The target is an ASCH domain-containing protein from Candidatus Levybacteria.

Target sequence: MHYLLHLPERPFRSIKKGTKKAEGRVFRNTTPYHEMKSGDTITFVNEDTEEKMDVDVLFVHHYPDARKMLVVEGVENISSYGGTIEESIKRYNSFTNYKENIPKYGIYAIGVKPIVKK

Starting antibody Fv, numbered sequentially along each chain: VH: QVQLVQSGAEVKKPGASVKVSCKASGYTSTRYTMNWVRQAPGQGLEWMGWIYAALGRIDYAQKVQGRVTMTADTSTSTAYMDLRSLRSDDTAVYYCARNDMLKKVSGMDVWGQGTTVTVSS VL: DIVMTQTPLSLSVTPGQPASISCKSSQSLVDRDRNNDLYWYLQKPGQPPQLLIYEASNRFSGVPDRFSGSGSGTDFTLKISRVEAEDVGIYYCMQNLQDPLTFGQGTKVEIK

Co-folded model of the target and the binder:
């Protein structure tokens, strides 16, 4: 399957450079993060520049909360902002619906790798 | 060519239950939420909840929480809405509506024809 | 819950004239991907609702180009550039940002 997702410049650039290895997303009735699997592809659209990047999905890991995700995946692999686990948890809870939906549905770590075009 | 066909009209007494079915055809994926929306006579649309059968996830509107059960049978592509302890203000047309999770288009893009449920003493 | 407020609640329009419907939400409808999770539906007499506009401004497949959606955040507008007889019915805005999904009160559009 192929998906289209948006990212701000900072996480977009970090994925392109390879320093950010996973994107954290929460289930929505309009976006099937839980259906993604290894071998699927994503086009990321940079919200700030409209630049596009195709990536392979390497894995999708499901966690009961953001703390568990950050511990197991490693903050450095998911967050492009650095900082403590606590700061990252606050950031996730600041996104629309994340504070309410993480307790209900958990959070997904989507492992990604940029595709080198032939 | 995707189609949602609902069960027929029901007349019920207060305190009874009703179970409305919604069969999907022309559609091979299970990657959609089935929403239930009702409309009382002369009134607007009221969302009741959705079910995502592929993962067994459900969310109910608070107003009907405790009285409603939404289920699905993926082998027959049929969703069900069971509303219990019926009251006269449950009189409405009940719609099922699909939100396809694989398409770029979000939102309830395919609707059933509606099932009239009348609750009267 | 996100409250959706439509104005006007009814319109009487001469055929061929434009119509405009406003929808305001009690909070921003901008999601994690920067989309406005605002939808417009038309319910023609005796029919189920049908999708017209998804994500504030995108026409659904088969919807005539005389329908256009605009706005962002909390303020949204549906415009019909030239109203036709088949456009009569009740128009609803809906938010799909968070559960419970909520609709505006509806705007009844009639032909004079």
């Amino acid at each position: 399957m192929h998906y289209l997702l948006h990212l701000p410049e900072r996480p977009f650039r970090s994925i392109k450079k390879g320093t950010k290895k996973a994107e954290g997303r929460v289930f929505r009735n309009t976006t099937p993060y839980h259906e993604m699997k290894s071998g699927d592809t994503i086009t990321f659209v940079n919200e700030d520049t409209e630049e596009k990047m195709d990536v392979d999905v390497l894995f999708v890991h499901h966690y009961p909360d953001a703390r568990k995700m950050l511990v197991v995946e490693g903050v450095e692999n998911i967050s492009s902002y650095g900082g403590t686990i606590e700061e990252s948890i606050k950031r996730y809870n600041s996104f629309t619906n994340y504070k309410e939906n993480i307790p209900k549905y958990g959070i997904y770590a989507i492992g990604v790798k940029p595709i080198v075009k032939k | 060519q995707v189609q949602l066909v609902q069960s027929g009209a029901e007349v019920k007494k207060p305190g009874a239950s009703v179970k409305v079915s919604c069969k999907a055809s022309g559609y091979t994926s299970t990657r959609y939420t089935m929403n239930w929306v009702r409309q009382a006579p002369g009134q607007g649309l009221e969302w009741m909840g959705w079910i995502y059968a592929a993962l067994g996830r459900i969310d109910y509107a608070q107003k009907v929480q405790g009285r409603v059960t939404m289920t699905a049978d993926t082998s027959t592509s049929t969703a069900y809405m069971d509303l219990r302890s019926l009251r006269s203000d449950d009189t409405a047309v009940y719609y099922c509506a699909r939100n396809d999770m694989l398409k770029k288009v979000s939102g309830m893009d395919v609707w059933g024809q509606g099932t009239t449920v009348t609750v009267s003493s | 819950d996100i409250v959706m407020t439509q104005t006007p609640l009814s319109l009487s329009v001469t055929p061929g004239q434009p119509a405009s419907i406003s929808c305001k939400s009690s909070q921003s409808l901008v999601d994690r991907d920067r989309n406005n999770d605002l939808y417009w539906y038309l319910q023609k007499p005796g029919q189920p609702p049908q999708l017209l506009i998804y994500e504030a401004s995108n026409r659904f497949s088969g919807v005539p180009d005389r329908f256009s959606g605009s706005g962002s955040g909390t303020d949204f507008t549906l415009k019909i550039s030239r109203v036709e007889a088949e456009d009569v019915g009740i128009y609803y805005c809906m938010q799909n940002l968070q559960d419970p999904l909520t609709f505006g009160q509806g705007t009844k559009v009639e032909i004079k």

All structures and binding outcomes here are computed predictions, not measurements.

Step 1 is heavy-chain D59V, and with it the binder is predicted to underperform the starting design. Asp59 in CDR-H2 forms a salt bridge with the target's Lys104. Valine has no charge to offer, which probably explains the loss, though the variant cannot be placed reliably on the target. The start remains the working design.

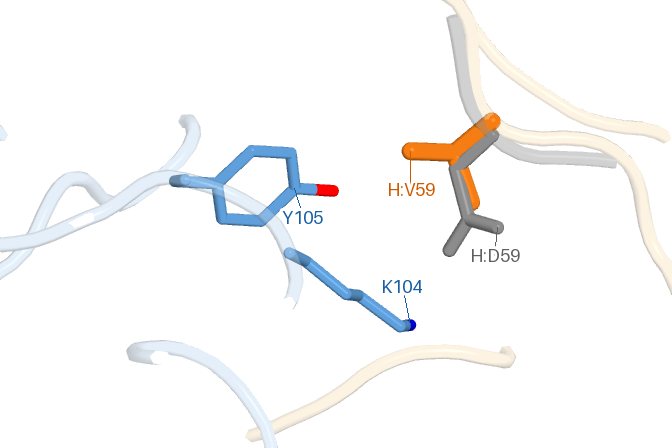
Heavy-chain D59V overlaid on the earlier pose, with the old side chain gray, the new one orange, and target Lys104 and Tyr105 blue. Only one of the repeated predictions is pictured each time, with dashes for its possible hydrogen bonds; the text follows the consensus of the predictions, so the two can differ.

Step 2, heavy-chain L55S + light-chain N96V, has a looser predicted hold than the working design. Leu55 rests against target His34, and Asn96 hydrogen-bonds to target Asn29. Serine offers less packing surface and valine's side chain cannot hydrogen-bond, so either could be responsible. The new geometry is uncertain.

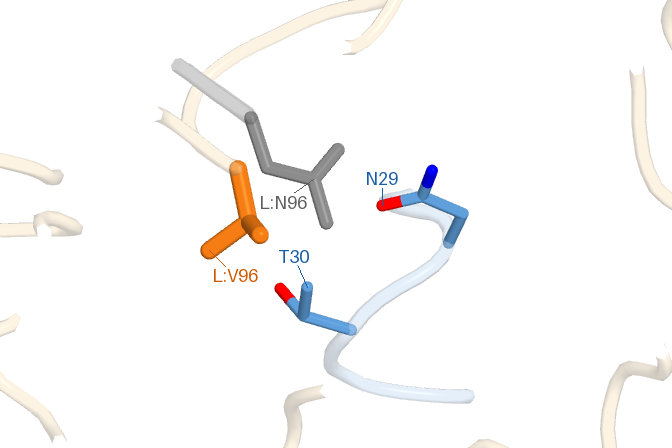
Light-chain N96V with target Asn29 and Thr30.

When step 3 introduces heavy-chain T33S + D59A, predicted binding declines. Thr33 loses a methyl group where it meets target Asn29, and position 59 again loses the charge that pairs with target Lys104. No dependable pose emerges, but the result fits step 1 in suggesting that the acid matters.

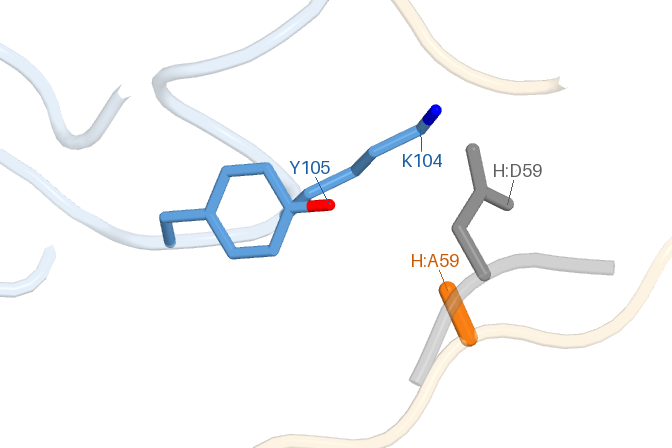
Heavy-chain D59A with target Lys104 and Tyr105.

Step 4, heavy-chain R31V + light-chain Q98L, is computed to enhance affinity. Val31 still touches target Glu35 but gives up arginine's salt bridge to it and a hydrogen bond to target Tyr3. Leu98 lies against target Thr96, Asn97 and Glu100, where glutamine only grazed Asn97. Light-chain Arg32 also gains a salt bridge to target Glu47, while light-chain Leu97 loses its backbone bond to Asn97. Neither change can be credited alone, and both enter the working design.

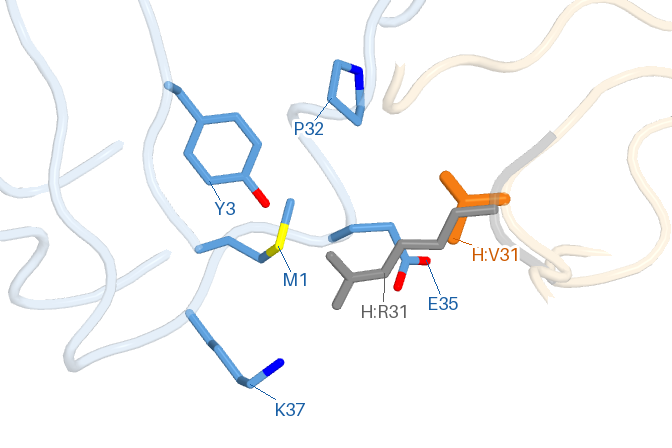
Heavy-chain R31V with target Tyr3, Pro32 and Glu35.

With step 5's light-chain D31E + L98Q in place, the binder is predicted to outbind the working design. Locally, both look like losses: Glu31 lacks aspartate's salt bridge to target Arg28, and the restored Gln98 only brushes the surface. However, light-chain Arg32 trades its Glu47 bridge for hydrogen bonds with target His6, Arg25 and Tyr98. A better-seated CDR-L1 may outweigh these losses and those of heavy-chain contacts with target Tyr105 and Glu35. Both changes are kept.

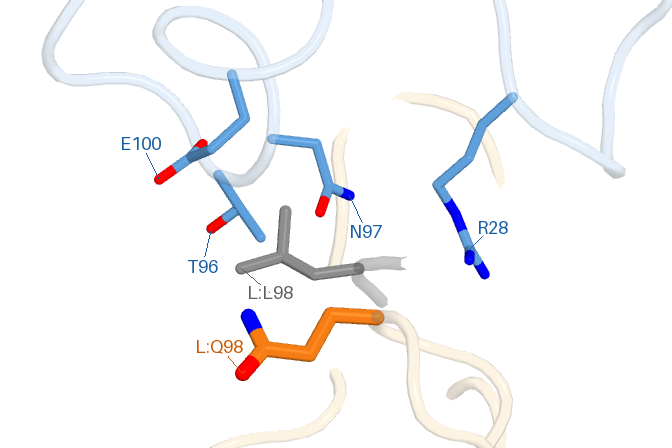
Light-chain L98Q with target Arg28, Thr96, Asn97 and Glu100.

In step 6, heavy-chain M101L + light-chain N96S, the modelled hold is far looser. Leu101 keeps methionine's packing against target Phe27, Asn29 and Pro32 and adds Thr30. Ser96, though, loses asparagine's hydrogen bonds to target Arg28, and neighboring Leu97 loses its backbone bond there too. CDR-L1 acids pick up Arg28, apparently without compensating. The contacts point toward position 96, but the changes are not separated.

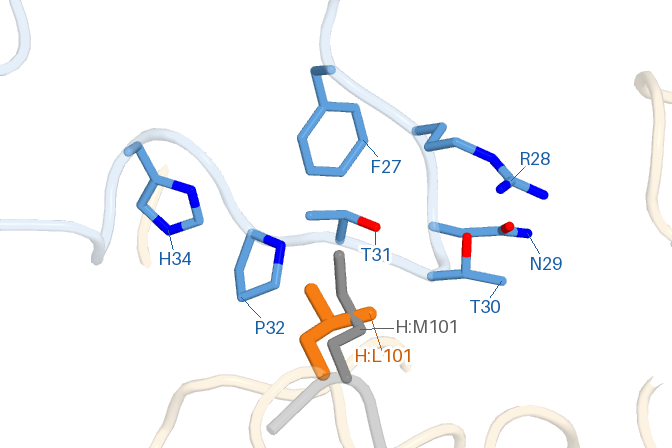
Heavy-chain M101L with target Phe27, Asn29, Thr30 and Pro32.

When step 7 introduces light-chain Q98Y, computed binding declines. Tyrosine sits against target Thr96 more closely than glutamine did, but light-chain Arg32 loses its backbone bonds to target His6 and Arg25, and light-chain Asp33 its bond to target Thr30. The bulky ring may buy local contact at the expense of CDR-L1.

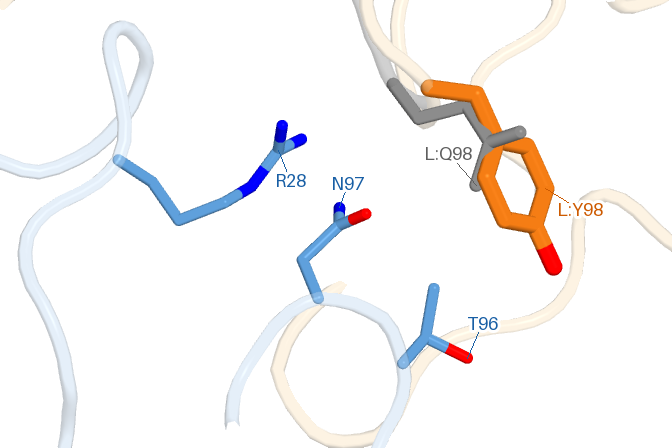
Light-chain Q98Y with target Arg28, Thr96 and Asn97.

Step 8, light-chain D99E, is predicted to be affinity-neutral. The longer acid keeps the salt bridge to target Arg28 and adds a hydrogen bond to target Asn29, while heavy-chain Thr33 loses touch with Asn29. Other small light-chain gains bring no net benefit. Either acid seems to serve, and Asp99 stays.

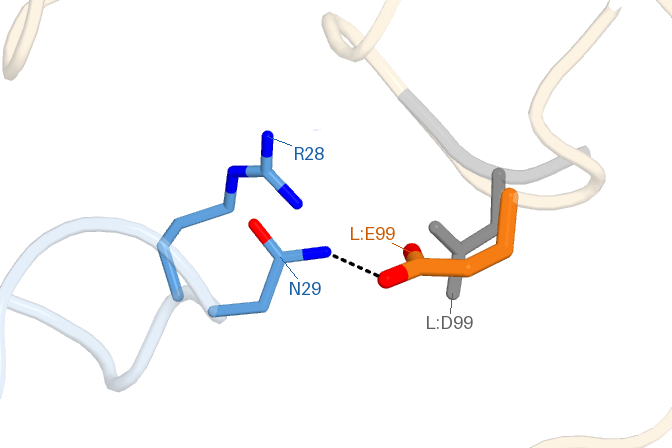
Light-chain D99E with target Arg28 and Asn29.

With heavy-chain W50H in step 9, the binder is expected to fall far short of the working design. Tryptophan's broad ring covers target Phe27 and Asn29. A smaller, more polar imidazole may sit poorly there, although without a trustworthy pose that is conjecture.

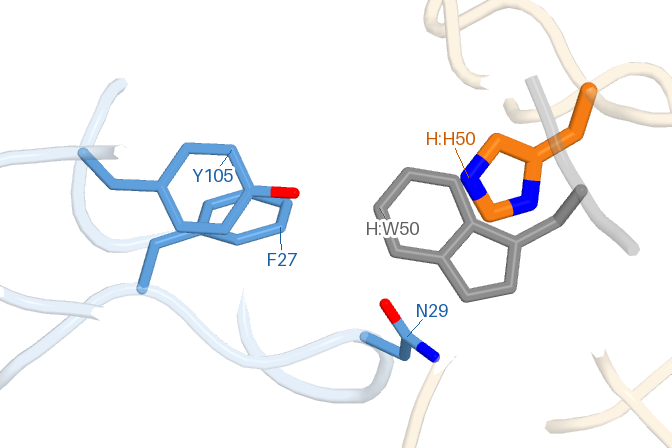
Heavy-chain W50H with target Phe27, Asn29 and Tyr105.

Step 10, light-chain N35R + L97Y, loosens the predicted hold. Arg35 keeps the contact with target His6 and adds a salt bridge to target Glu50. Tyr97 adds a hydrogen bond to target Thr96 but lacks leucine's backbone bond to target Arg28. That loss may matter, but the contacts do not clearly explain the decline.

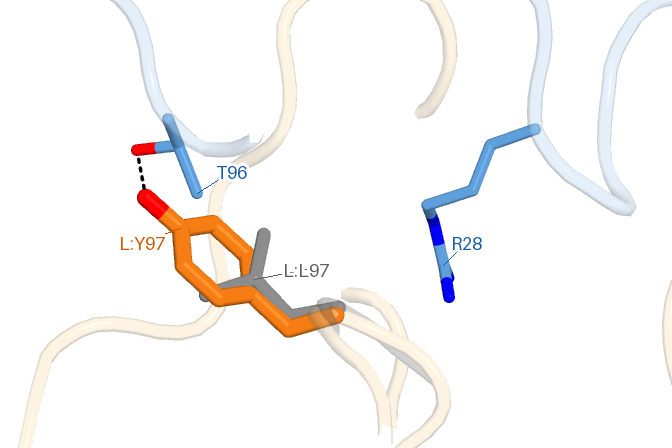
Light-chain L97Y with target Arg28 and Thr96.

When step 11 brings in heavy-chain Y52F + M101F, modelled binding drops sharply. Tyr52 lies against target Phe27 and His34 and hydrogen-bonds to the latter. Phenylalanine removes its hydroxyl, while at 101 a rigid ring replaces a flexible chain fitted against target Phe27, Asn29 and Pro32. Either could hurt, and the complex is too uncertain to say which.

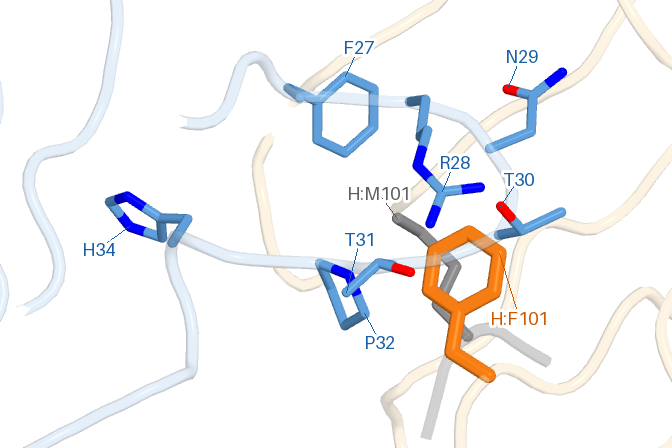
Heavy-chain M101F with target Phe27, Asn29 and Pro32.

Step 12, heavy-chain W50S + R57G, is computed to leave affinity about level. Ser50 makes no lasting contact, and Gly57 gives up arginine's packing against target Phe27 and Tyr105 and its hydrogen bond to target Tyr108. Heavy-chain neighbors seem to fill in: Leu55 takes up Phe27 and Tyr105, and Tyr52 shifts from target His34 to Asn29. So Trp50 is replaceable in this combination, despite step 9. The pair is not carried forward.

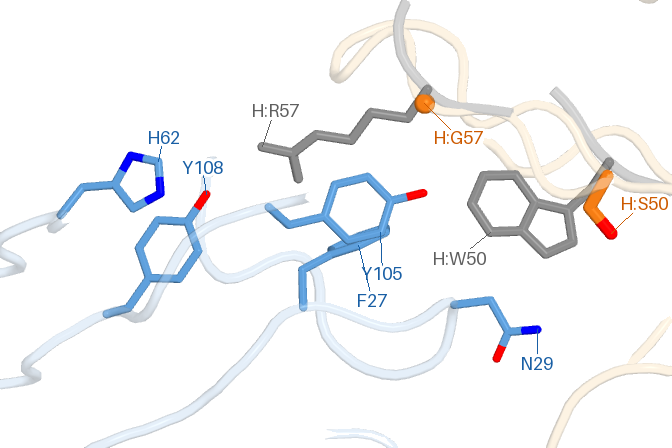
Heavy-chain W50S + R57G with target Phe27, Asn29, Tyr105 and Tyr108.

With step 13's heavy-chain V31Y + light-chain R34P, the binder is predicted to underperform badly. Val31 nestles against target Pro32 and Glu35, and Arg34 against target Thr30. Tyrosine may crowd the first site, and proline may distort CDR-L1, but there is no reliable structure to check either idea.

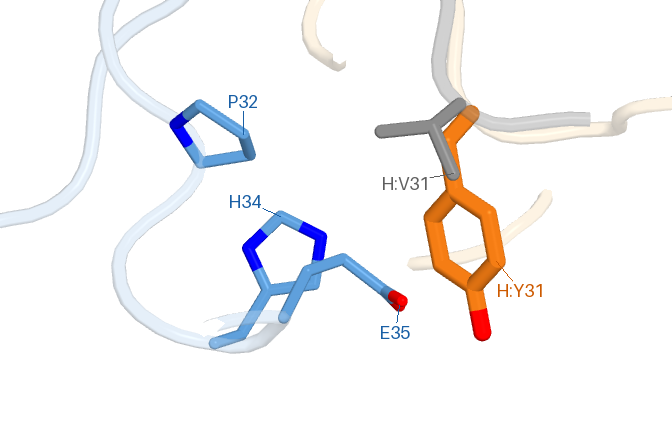
Heavy-chain V31Y overlaid on the earlier pose, with target Pro32, His34 and Glu35.

In step 14, heavy-chain V31I + Y52N, the computed hold is much looser. Isoleucine adds little bulk, whereas asparagine removes the ring that meets target Phe27 and His34. The binding mode is unresolved, but taken with step 11, this suggests that losing Tyr52 is costly.

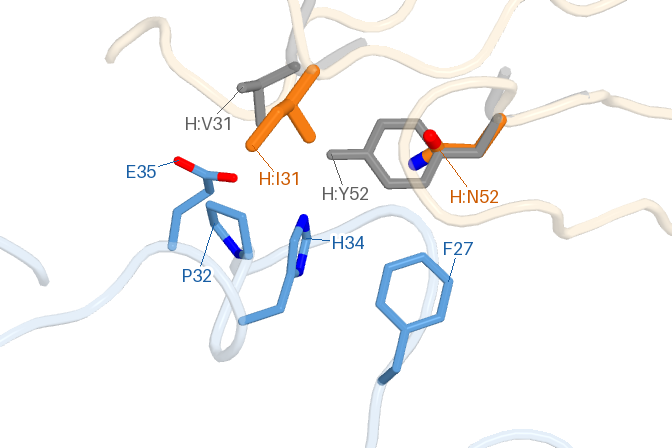
Heavy-chain V31I + Y52N overlaid on the earlier pose, with target Phe27, Pro32, His34 and Glu35.

When step 15 introduces heavy-chain A54K, predicted binding improves. Alanine has no consistent contact with the target, while lysine is long enough to form a salt bridge with its Glu35, the acid that lost its arginine partner in step 4. With no other contacts shifting, this charge pair is the likely cause. Lys54 joins the working design.

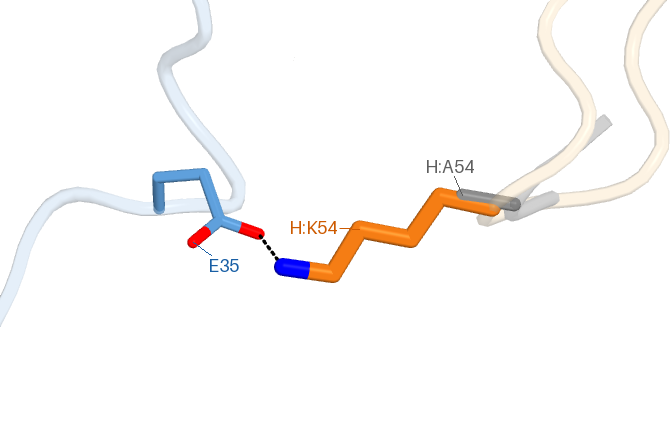
Heavy-chain A54K with target Glu35.

Step 16, heavy-chain K54P + light-chain Q98E, is modelled as affinity-reducing. Proline forfeits the bridge to target Glu35, while Glu98 skims target Arg28, Thr96 and Asn97 much as glutamine does. Light-chain Asp33 gains a salt bridge to target Arg25, apparently not enough to compensate. Losing the lysine is the simplest explanation, though Glu98 may contribute.

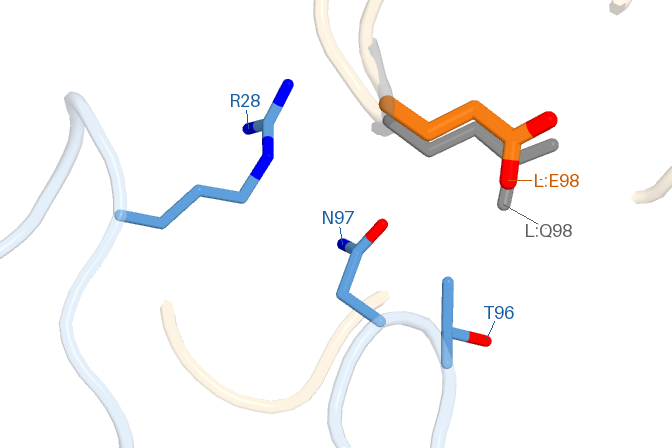
Light-chain Q98E with target Arg28, Thr96 and Asn97.

With heavy-chain M101L + light-chain N96Q in step 17, the binder is predicted to trail the working design. Leucine touches the same target residues as methionine. Gln96 keeps the backbone bond to target Arg28 and reaches the backbone of target Asn29, but loses the side-chain bond to Arg28. On the light chain, Asp37 replaces Asp99 as Arg28's salt-bridge partner, and Asp33 loses bonds to target Thr31 and Tyr33. The drop is milder than in step 6, hinting that glutamine stands in for asparagine better than serine does, although the backgrounds differ.

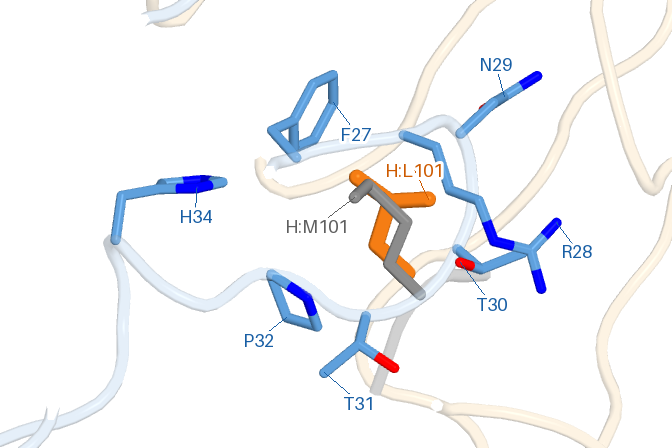
Heavy-chain M101L with target Phe27, Asn29, Thr30 and Pro32.

The best design overall comes from step 15 and differs from the start by heavy-chain R31V + A54K and light-chain D31E. Its predicted binding is far better than the start's, with moderate confidence in the modelled interface.

Final sequence: VH: QVQLVQSGAEVKKPGASVKVSCKASGYTSTVYTMNWVRQAPGQGLEWMGWIYAKLGRIDYAQKVQGRVTMTADTSTSTAYMDLRSLRSDDTAVYYCARNDMLKKVSGMDVWGQGTTVTVSS VL: DIVMTQTPLSLSVTPGQPASISCKSSQSLVERDRNNDLYWYLQKPGQPPQLLIYEASNRFSGVPDRFSGSGSGTDFTLKISRVEAEDVGIYYCMQNLQDPLTFGQGTKVEIK

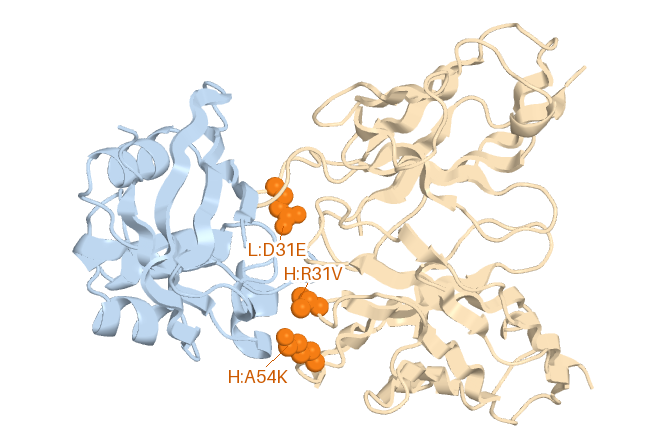
The whole final complex, with the target pale blue, the binder pale orange, and side chains that differ from the start as orange spheres.

The predictions favor a binder that grips the target's Phe27 to Glu35 stretch with both chains. On the heavy chain, that means hydrophobic packing around target Phe27, Pro32 and His34, supplied here by Val31, Trp50, Tyr52, Leu55 and Met101. Complementary charges flank this patch, with a lysine at 54 for target Glu35 and an acid at 59 for target Lys104.

On the light chain, they favor a polar network: Asn96, the Leu97 backbone and an acid at 99 around target Arg28, with Arg32 and Asp33 hydrogen-bonding CDR-L1 to the target. They argue against removing the charge at heavy-chain 59, histidine at heavy-chain 50 and tyrosine at light-chain 98. Replacing heavy-chain Tyr52 or Met101 or light-chain Asn96, or putting proline at heavy-chain 54 or light-chain 34, also looks unfavorable, though that evidence comes only from paired changes.